Fitting an antibody Fv to a DUF4783 domain-containing protein

The site on this DUF4783 domain-containing protein from Bacteroidota poses a mixed chemical problem. Its strands display hydrophobic side chains among both acids and bases, so a binder has to cover oily surface while offering partners to the charged groups it shields from water. No experiments are involved here: structures and binding effects alike are computational predictions.

Target sequence: MIIPILFFYSFSLFSLSDKTKDNIPEVIITAIKTGNAKELAKYFNQNVELVILNQEDVYSKAQAELIIKDFFAKNTPSDFSVLHQGGKEGARFAVGEIKTNNGNYRIFFLLKIINEQPYIHQFRVEKQ

Starting Fv: VH: EVQLVESGGGLVQPGGSLRLSCAASGFDIIEFYMHWVRQAPGKGLEWVASIDLLMGSTYYADSVKGRFTISADTSKNTAYLQMNSLRAEDTAVYYCARGDVAPTAPIDYWGQGTLVTVSS VL: DIQMTQSPSSLSASVGDRVTITCRASQSVSRRLAWYQQKPGKAPKLLIYSADERPSGVPSRFSGSRSGTDFTLTISSLQPEDFATYYCQQSRFGLFTFGQGTKVEIK

This is the structural model for those sequences.
Amino acid sequence: MIIPILFFYSFSLFSLSDKTKDNIPEVIITAIKTGNAKELAKYFNQNVELVILNQEDVYSKAQAELIIKDFFAKNTPSDFSVLHQGGKEGARFAVGEIKTNNGNYRIFFLLKIINEQPYIHQFRVEKQ
Amino acid sequence: EVQLVESGGGLVQPGGSLRLSCAASGFDIIEFYMHWVRQAPGKGLEWVASIDLLMGSTYYADSVKGRFTISADTSKNTAYLQMNSLRAEDTAVYYCARGDVAPTAPIDYWGQGTLVTVSS
Amino acid sequence: DIQMTQSPSSLSASVGDRVTITCRASQSVSRRLAWYQQKPGKAPKLLIYSADERPSGVPSRFSGSRSGTDFTLTISSLQPEDFATYYCQQSRFGLFTFGQGTKVEIK
Repeated sequence: MIIPILFFYSFSLFSLSDKTKDNIPEVIITAIKTGNAKELAKYFNQNVELVILNQEDVYSKAQAELIIKDFFAKNTPSDFSVLHQGGKEGARFAVGEIKTNNGNYRIFFLLKIINEQPYIHQFRVEKQ
Repeated sequence: EVQLVESGGGLVQPGGSLRLSCAASGFDIIEFYMHWVRQAPGKGLEWVASIDLLMGSTYYADSVKGRFTISADTSKNTAYLQMNSLRAEDTAVYYCARGDVAPTAPIDYWGQGTLVTVSS
Repeated sequence: DIQMTQSPSSLSASVGDRVTITCRASQSVSRRLAWYQQKPGKAPKLLIYSADERPSGVPSRFSGSRSGTDFTLTISSLQPEDFATYYCQQSRFGLFTFGQGTKVEIK
């Protein structure tokens, strides 16, 4: 009499969705790299602080999209790479370098998690 | 525990030079603004210089541009202020300070200060 | 250059009083304004950031507000330990400008 009993323990898959807690969504990086202001703006908070060269204020999501679109039109990206990620749980930032047809810039952006969704609260662009 | 320890203050003659150091512990300076803020005896706070290592930017008050240089050594977790062509009006306590990069870089930790006296 | 003008330069008040200190920016600084408290012989301490946010550990009697380029620090019920000098500070464009300070004396 042999009865094989298989116990499957439900593992809490840490499944490495640690990426979703601490990591910057790849879609944001891709939107910056391709100059896709519309895609990037999907992640803007309803009010977002932009610091674009000599222009600094809090804008609505719609206004921020137009400003970023103008920046990408004048500075067409050819590459974007992340140099550093940091911050704390629920409030993460990244700094990267964007290469454009009009020179290189450093980009900082701050993400906050609201209702389990990432939103860009600050986006800064400075000439290198 | 966040700590900022300034050193390098002292007495110097007008036209002289001095280098201040700010040894940081409890955090990595690369992730923050680092500032120098001074206070002349009996006077208010005056911002002097800032460095943002991630963005590669330095900023100076007009009163010190061309004479002072802020820098940092991330391997030593230390910020510096090189002060050249010193004048009597540079006499102050010099604070090292840390600014949070988000949400708007408030200065959340200050050192205890180091005194610089510029006198003949 | 952004100038920060505080008023009054000094005031005297009694324990329990509501105290208001104002700071005016010469141009918009958005919400990039902070308030600091400094006691004699000590380094400053952060009280308010982003115009109206209070850090953990700062008593709830301290509050900040904004109306355009005018910013206000309010102490709702002044305590003996609130004797100090208060500074506003803006941080727009990577420049950090302090107001000249307001000395609060307890009667």

Numbering is sequential along each chain and follows no antibody scheme. Binder residues carry VH or VL, and all others belong to the target. Each candidate is made from the incumbent, the best design so far, and compared with it.

The first candidate puts VH Glu31Asp, VH Leu54Asn, VL Ser30Ala and VL Phe93His on the binder, and predicted binding is sharply down. VH Asp31 still hydrogen-bonds to His84 but no longer packs against it. VH Leu54 covers His84, Phe93 and Val95, whereas the polar asparagine covers only Val95. VL Ala30 loses only glancing contacts, and VL His93 adds a hydrogen bond to Glu56. Thinner hydrophobic packing is a likely cause, though no mutation is isolated.

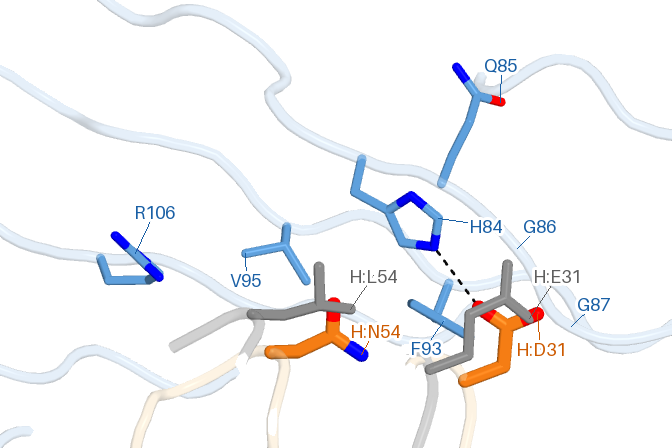
VH Glu31Asp and VH Leu54Asn near His84, Phe93 and Val95, with old side chains gray, new ones orange and target residues blue. The close-ups each come from a single predicted structure, whose polar contacts are dashed; a bond that most other predictions lack is treated as absent in the text.

Next is VH Ser57Lys, whose predicted effect is favorable. The serine hydrogen-bonds to Glu126; the lysine lies against that glutamate and forms a salt bridge with it. Greater reach and a complementary charge probably explain the gain. This candidate becomes the incumbent.

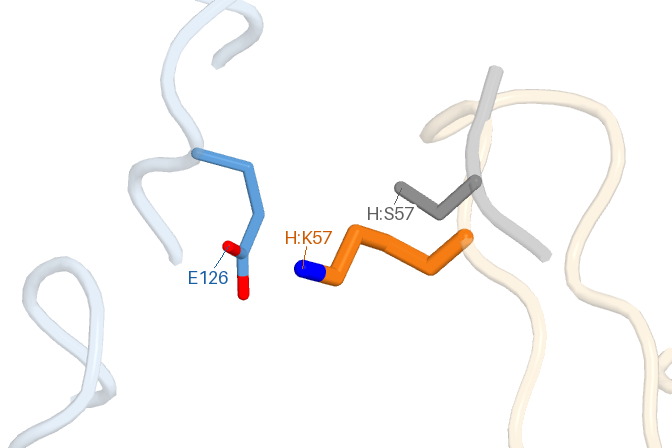
VH Ser57Lys beside target Glu126.

The combination of VH Tyr33Phe, VH Leu54Ile, VH Ala102Pro and VL Phe93Tyr is worth a look, because it severely impairs modelled binding. The Fv cannot be placed reliably, so there are no new contacts to interpret. On chemistry alone, phenylalanine lacks the hydroxyl that VH Tyr33 offers Arg124, and proline restricts the backbone where VH Ala102 meets Leu110. Either could contribute.

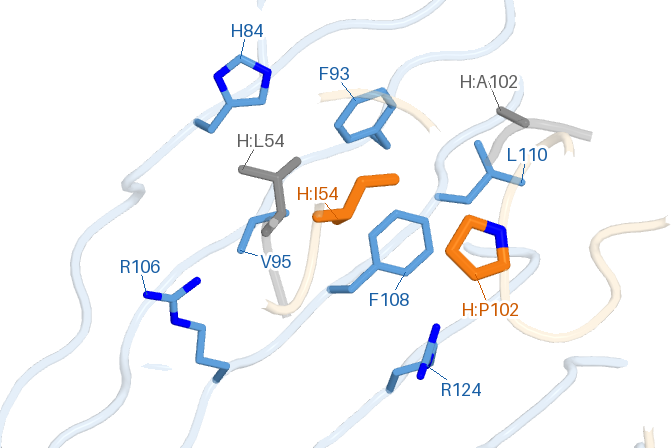
VH Leu54Ile and VH Ala102Pro with target Phe93, Val95 and Leu110.

With VH Tyr33Glu, VH Val101Phe, VH Ala105Asp and VL Phe93Pro, the predicted interaction suffers badly. VH Glu33 loses the hydrogen bond to Arg124 and, despite its charge, forms no salt bridge. VH Phe101 keeps Phe93 but leaves Phe108 for Lys88 and Ala91. VL Pro93 trades Glu56 for Val51, and VH Asp105 finds no partner. The losses at Arg124 and Phe108 plausibly outweigh what is gained.

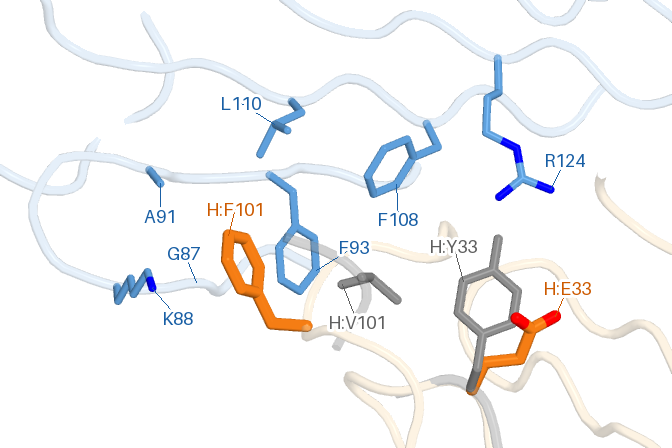
VH Val101Phe and VH Tyr33Glu with target Phe93, Phe108 and Arg124.

Try VH Leu54Ile, VH Met55Gln, VH Val101Gln and VL Arg92Asn, and computed binding drops steeply. No trustworthy bound arrangement emerges. In the incumbent, VH Met55 and VH Val101 both rest on Phe108, and VL Arg92 lies along Glu56. Two polar amides may suit the hydrophobic patch poorly, but that is conjecture.

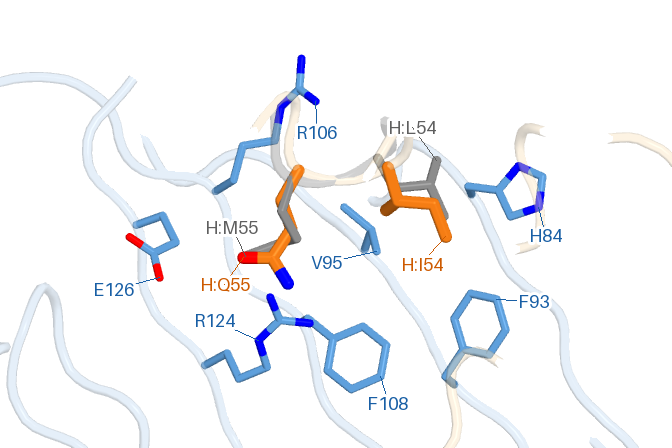
VH Met55Gln and VH Leu54Ile, laid onto the earlier design's pose, with target Phe93, Val95 and Phe108.

With VH Lys57Asn and VL Phe93Lys on the binder, predicted binding is down. The asparagine reduces the Glu126 salt bridge to a hydrogen bond, much as serine made. VL Lys93 keeps its backbone hydrogen bond to Glu56 but lacks the ring's packing. The earlier gain from lysine makes the lost charge pair a reasonable suspect.

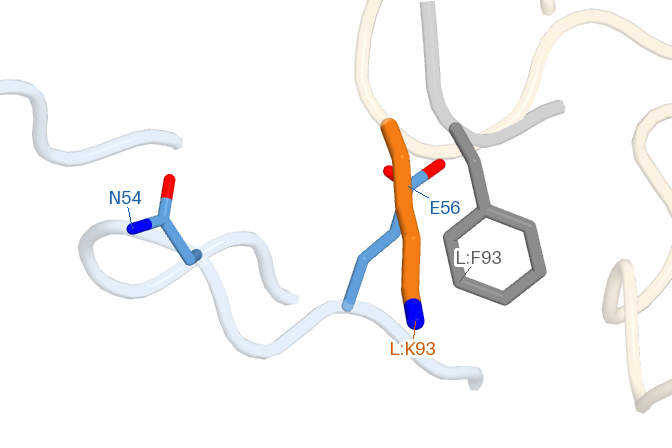
VL Phe93Lys near target Asn54 and Glu56.

For VH Leu53Lys, VL Arg92Tyr, VL Phe93Tyr and VL Gly94Pro, the modelled effect is unfavorable. Both tyrosines preserve the Glu56 contacts, and VL Tyr93 also reaches Val51, Asn54 and Glu126. The other two new residues only graze the target. Elsewhere, VH Val101 loses its packing against target Phe93. With so much added, the contacts do not readily explain the decline.

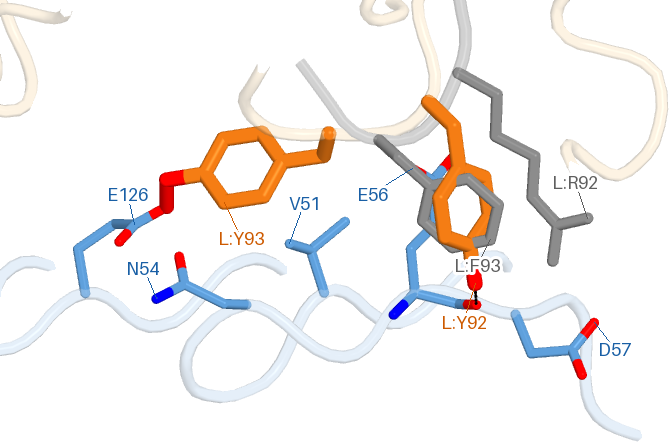
VL Phe93Tyr and VL Arg92Tyr with target Val51, Glu56 and Glu126.

The pair VH Pro103Ile and VL Ser30Trp deserves a look, because it improves predicted binding. VL Ser30 merely brushes Val58, while the broad indole spreads over Asn47, Glu49 and Val58. VH Ile103 only skims Lys88, so tryptophan is the likelier contributor, although it is not tested alone. VL Arg32 also exchanges its Glu56 salt bridge for a hydrogen bond to Gln122. Both mutations are carried forward.

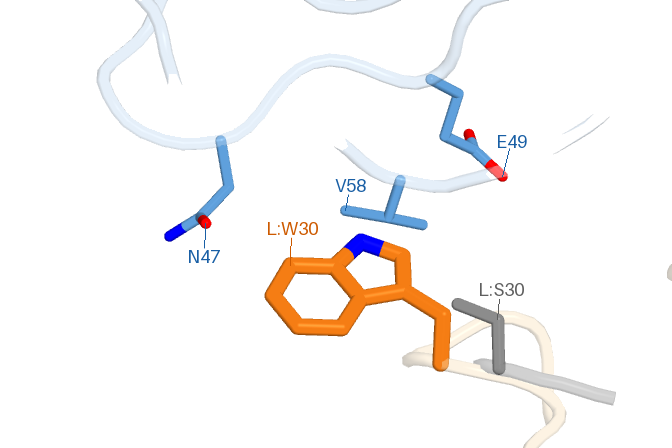
VL Ser30Trp with target Asn47, Glu49 and Val58.

With VH Gly56Leu, VH Thr104Ser, VH Pro106Ala and VL Phe93Pro, the computed interaction benefits. VH Leu56 leans on Arg106, where glycine made no lasting contact. VH Ser104 and VH Ala106 touch little or nothing, yet the same loop gains backbone hydrogen bonds from VH Val101 to Gln122 and from VH Ala102 to Lys112, perhaps by settling differently. VL Pro93 gives up the Glu56 contacts, which suggests they are dispensable here. All four mutations enter the incumbent.

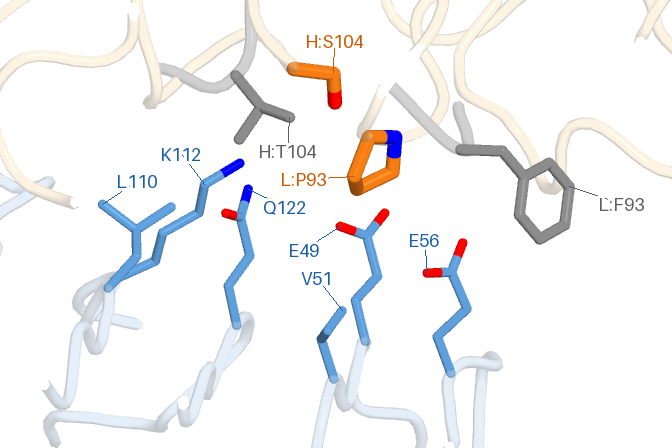
VH Thr104Ser and VL Phe93Pro with target Glu49, Val51, Glu56 and Gln122.

Try VH Glu31Ser, VH Tyr33Lys, VH Val101Ile and VL Arg92Tyr, and predicted binding falls a long way. The Fv shifts, and the four positions lose their respective polar links to His84, Arg124, Gln122 and Glu56. The salt bridge from VH Asp52 to Arg124 also goes. A lysine near that arginine may be repelled, compounding the other losses.

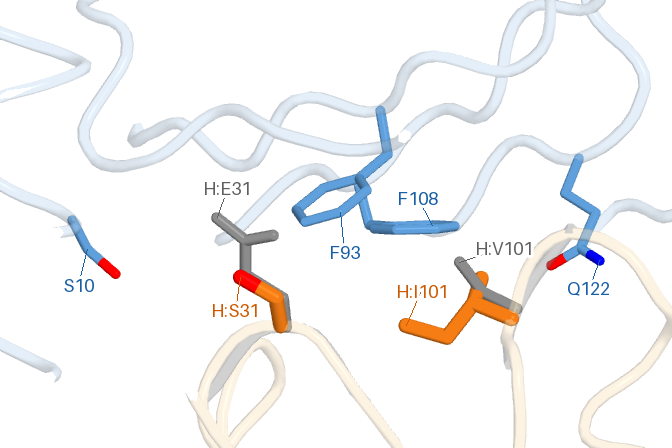
VH Val101Ile and VH Glu31Ser with target Phe93, Phe108 and Gln122, the old binder laid onto the new pose.

VH Glu31Val and VH Lys57Tyr leave modelled binding far below the incumbent's. Valine keeps contact with Phe93 but has no polar group for His84. Tyrosine packs against Glu126 and hydrogen-bonds to it, but cannot form a salt bridge. The backbone bonds to Gln122 and Lys112 vanish too. Packing apparently does not make up for these polar interactions.

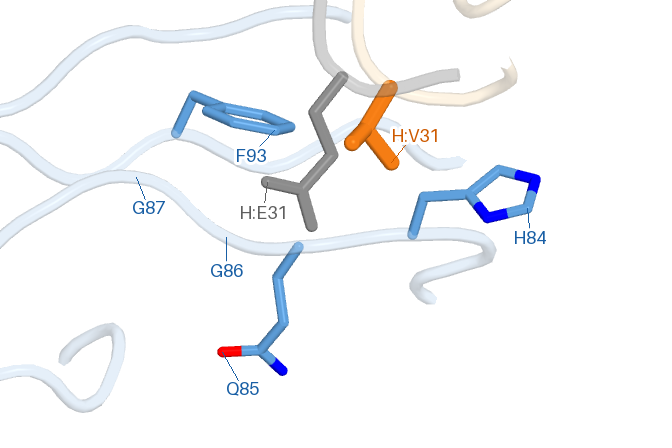
VH Glu31Val near target His84 and Phe93.

Next come VH Tyr33Arg and VH Asp52Gly, with an unfavorable predicted effect. The original pair holds Arg124 through a hydrogen bond and a salt bridge. Neither replacement engages the target, and the Fv moves. Removing an acid while adding a base probably makes this surface inhospitable to the target's arginine.

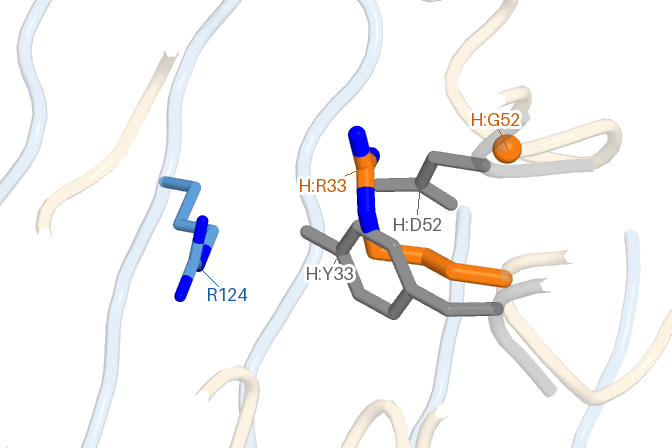
VH Tyr33Arg and VH Asp52Gly with target Arg124.

VH Ala102Thr with VL Trp30Tyr is worth a look, because it hardly moves predicted binding. Threonine replaces the backbone bond to Lys112 with a hydrogen bond to Lys88 and packing against Ala91 and Leu110. Tyrosine gives up the tryptophan's current contacts with Glu56 and Asp57 but covers Asn47, Glu49 and Val58. Gains and losses seem to balance, and the incumbent stays.

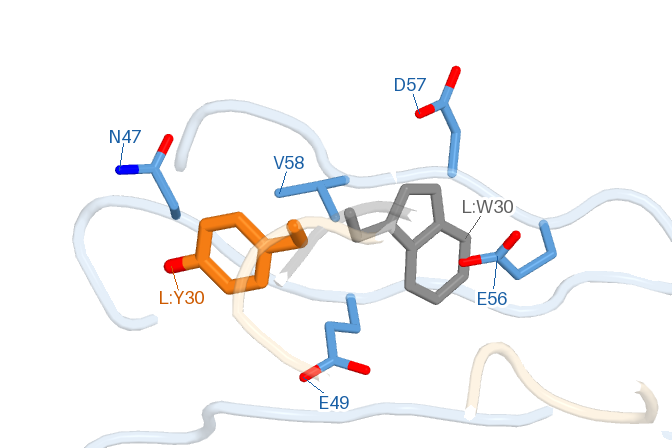
VL Trp30Tyr with target Asn47, Glu49, Asp57 and Val58.

With VH Ile30Phe, VH Tyr33Phe, VH Leu54Trp and VL Arg32Leu, the modelled interaction suffers greatly. VH Phe30 settles against His84 as VH Trp54 leaves it, and the Fv shifts. VH Phe33 loses the Arg124 hydrogen bond, while VL Leu32 loses the Glu49 salt bridge and the Gln122 hydrogen bond. Hydrophobic bulk appears a poor exchange for these polar partners.

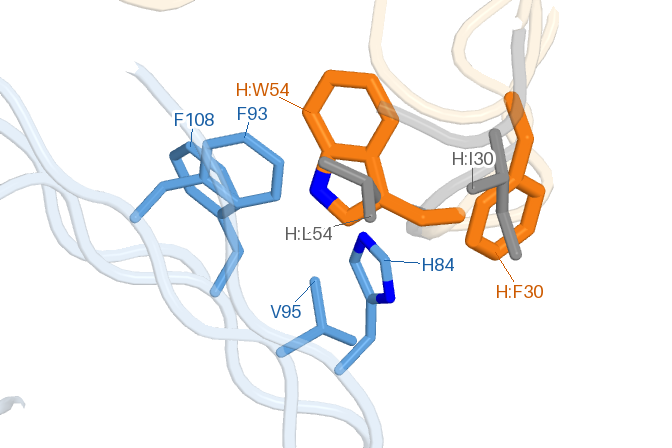
VH Leu54Trp and VH Ile30Phe with target His84, Phe93, Val95 and Phe108.

Try VH Val101His, and predicted binding holds roughly steady. Like valine, histidine rests against Phe108 and bonds to Gln122 through its backbone. That bond needs no particular side chain, which may explain the tolerance. The incumbent keeps valine.

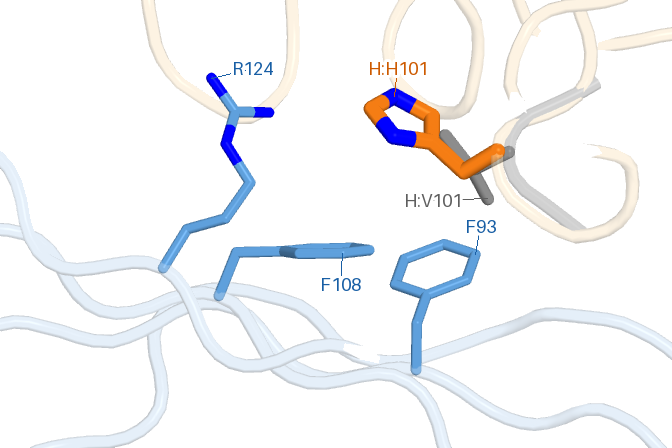
VH Val101His with target Phe93, Phe108 and Arg124.

With VL Trp30Phe and VL Arg92Gln on the binder, computed binding is down. The smaller ring keeps only Val58, losing Glu49, Glu56 and Asp57, and it lacks the indole's hydrogen-bond donor. Glutamine turns the Glu56 salt bridge into a hydrogen bond. Either loss could matter, even though VL Arg32 now pairs with Glu56.

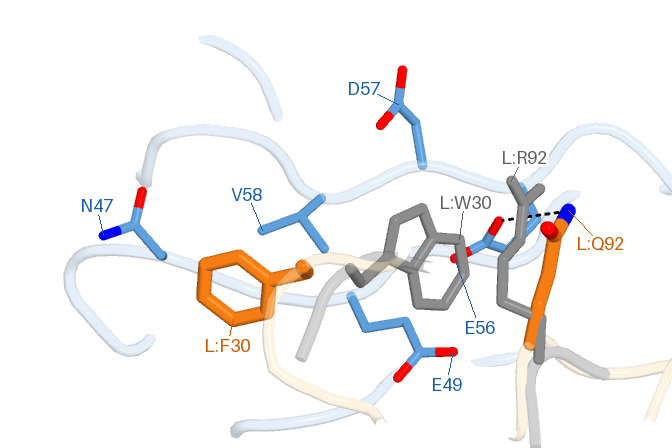
VL Trp30Phe and VL Arg92Gln with target Glu49, Glu56, Asp57 and Val58.

For VH Glu31Trp, the predicted effect is unfavorable. Tryptophan lies against His84 but loses the glutamate's hydrogen bond to it and the contact with Phe93. The backbone bonds to Gln122 and Lys112 also go, although other binder residues pick up those partners. This single mutation suggests that glutamate's fit is worth more here than a large ring.

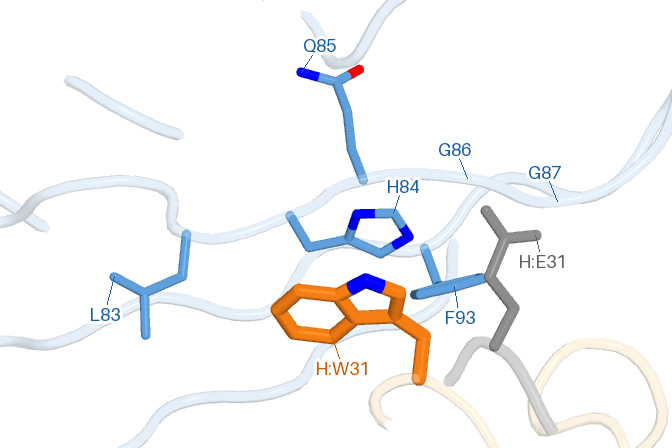
VH Glu31Trp near target His84 and Phe93.

The best design overall is the remaining incumbent, carrying VH Gly56Leu, VH Ser57Lys, VH Pro103Ile, VH Thr104Ser, VH Pro106Ala, VL Ser30Trp and VL Phe93Pro. Its predicted binding is far better than the starting Fv's, and its interface is modelled with confidence.

Final Fv: VH: EVQLVESGGGLVQPGGSLRLSCAASGFDIIEFYMHWVRQAPGKGLEWVASIDLLMLKTYYADSVKGRFTISADTSKNTAYLQMNSLRAEDTAVYYCARGDVAISAAIDYWGQGTLVTVSS VL: DIQMTQSPSSLSASVGDRVTITCRASQSVWRRLAWYQQKPGKAPKLLIYSADERPSGVPSRFSGSRSGTDFTLTISSLQPEDFATYYCQQSRPGLFTFGQGTKVEIK

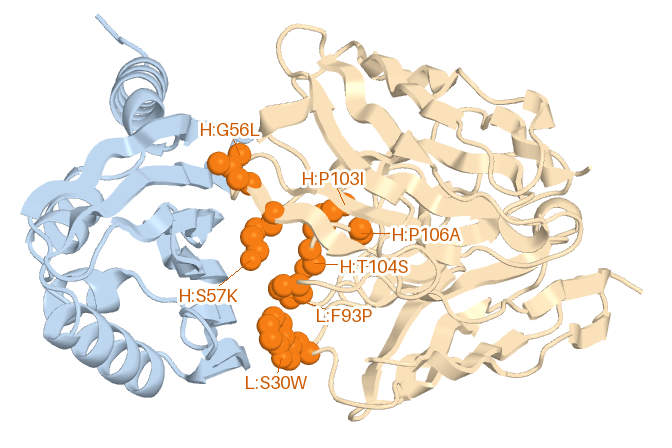
The whole final complex, target pale blue and binder pale orange, with side chains that differ from the start as orange spheres.

For this target, the predictions favor a hydrophobic center with matched charges around it. VH Leu54, VH Met55 and VH Val101 cover the patch around Phe93 and Phe108, with VH Leu56 against Arg106; histidine is tolerated at VH 101. At VL 30 they favor a large aromatic with a polar group, either tryptophan or possibly tyrosine, spanning Glu49 and Val58.

The preferred polar partners are VH Glu31 for His84, VH Tyr33 and VH Asp52 for Arg124, VH Lys57 for Glu126, VL Arg32 for Glu49 and VL Arg92 for Glu56. The final model also pairs VH Asp100 with Lys88 and bonds that loop's backbone to Gln122 and Lys112. Among these, only VH Glu31 and VH Lys57 are supported by single mutations. The predictions argue against neutralizing the salt bridges, replacing VH Tyr33, putting polar amides in the hydrophobic center, or adding bulk at the cost of a well-placed hydrogen bond.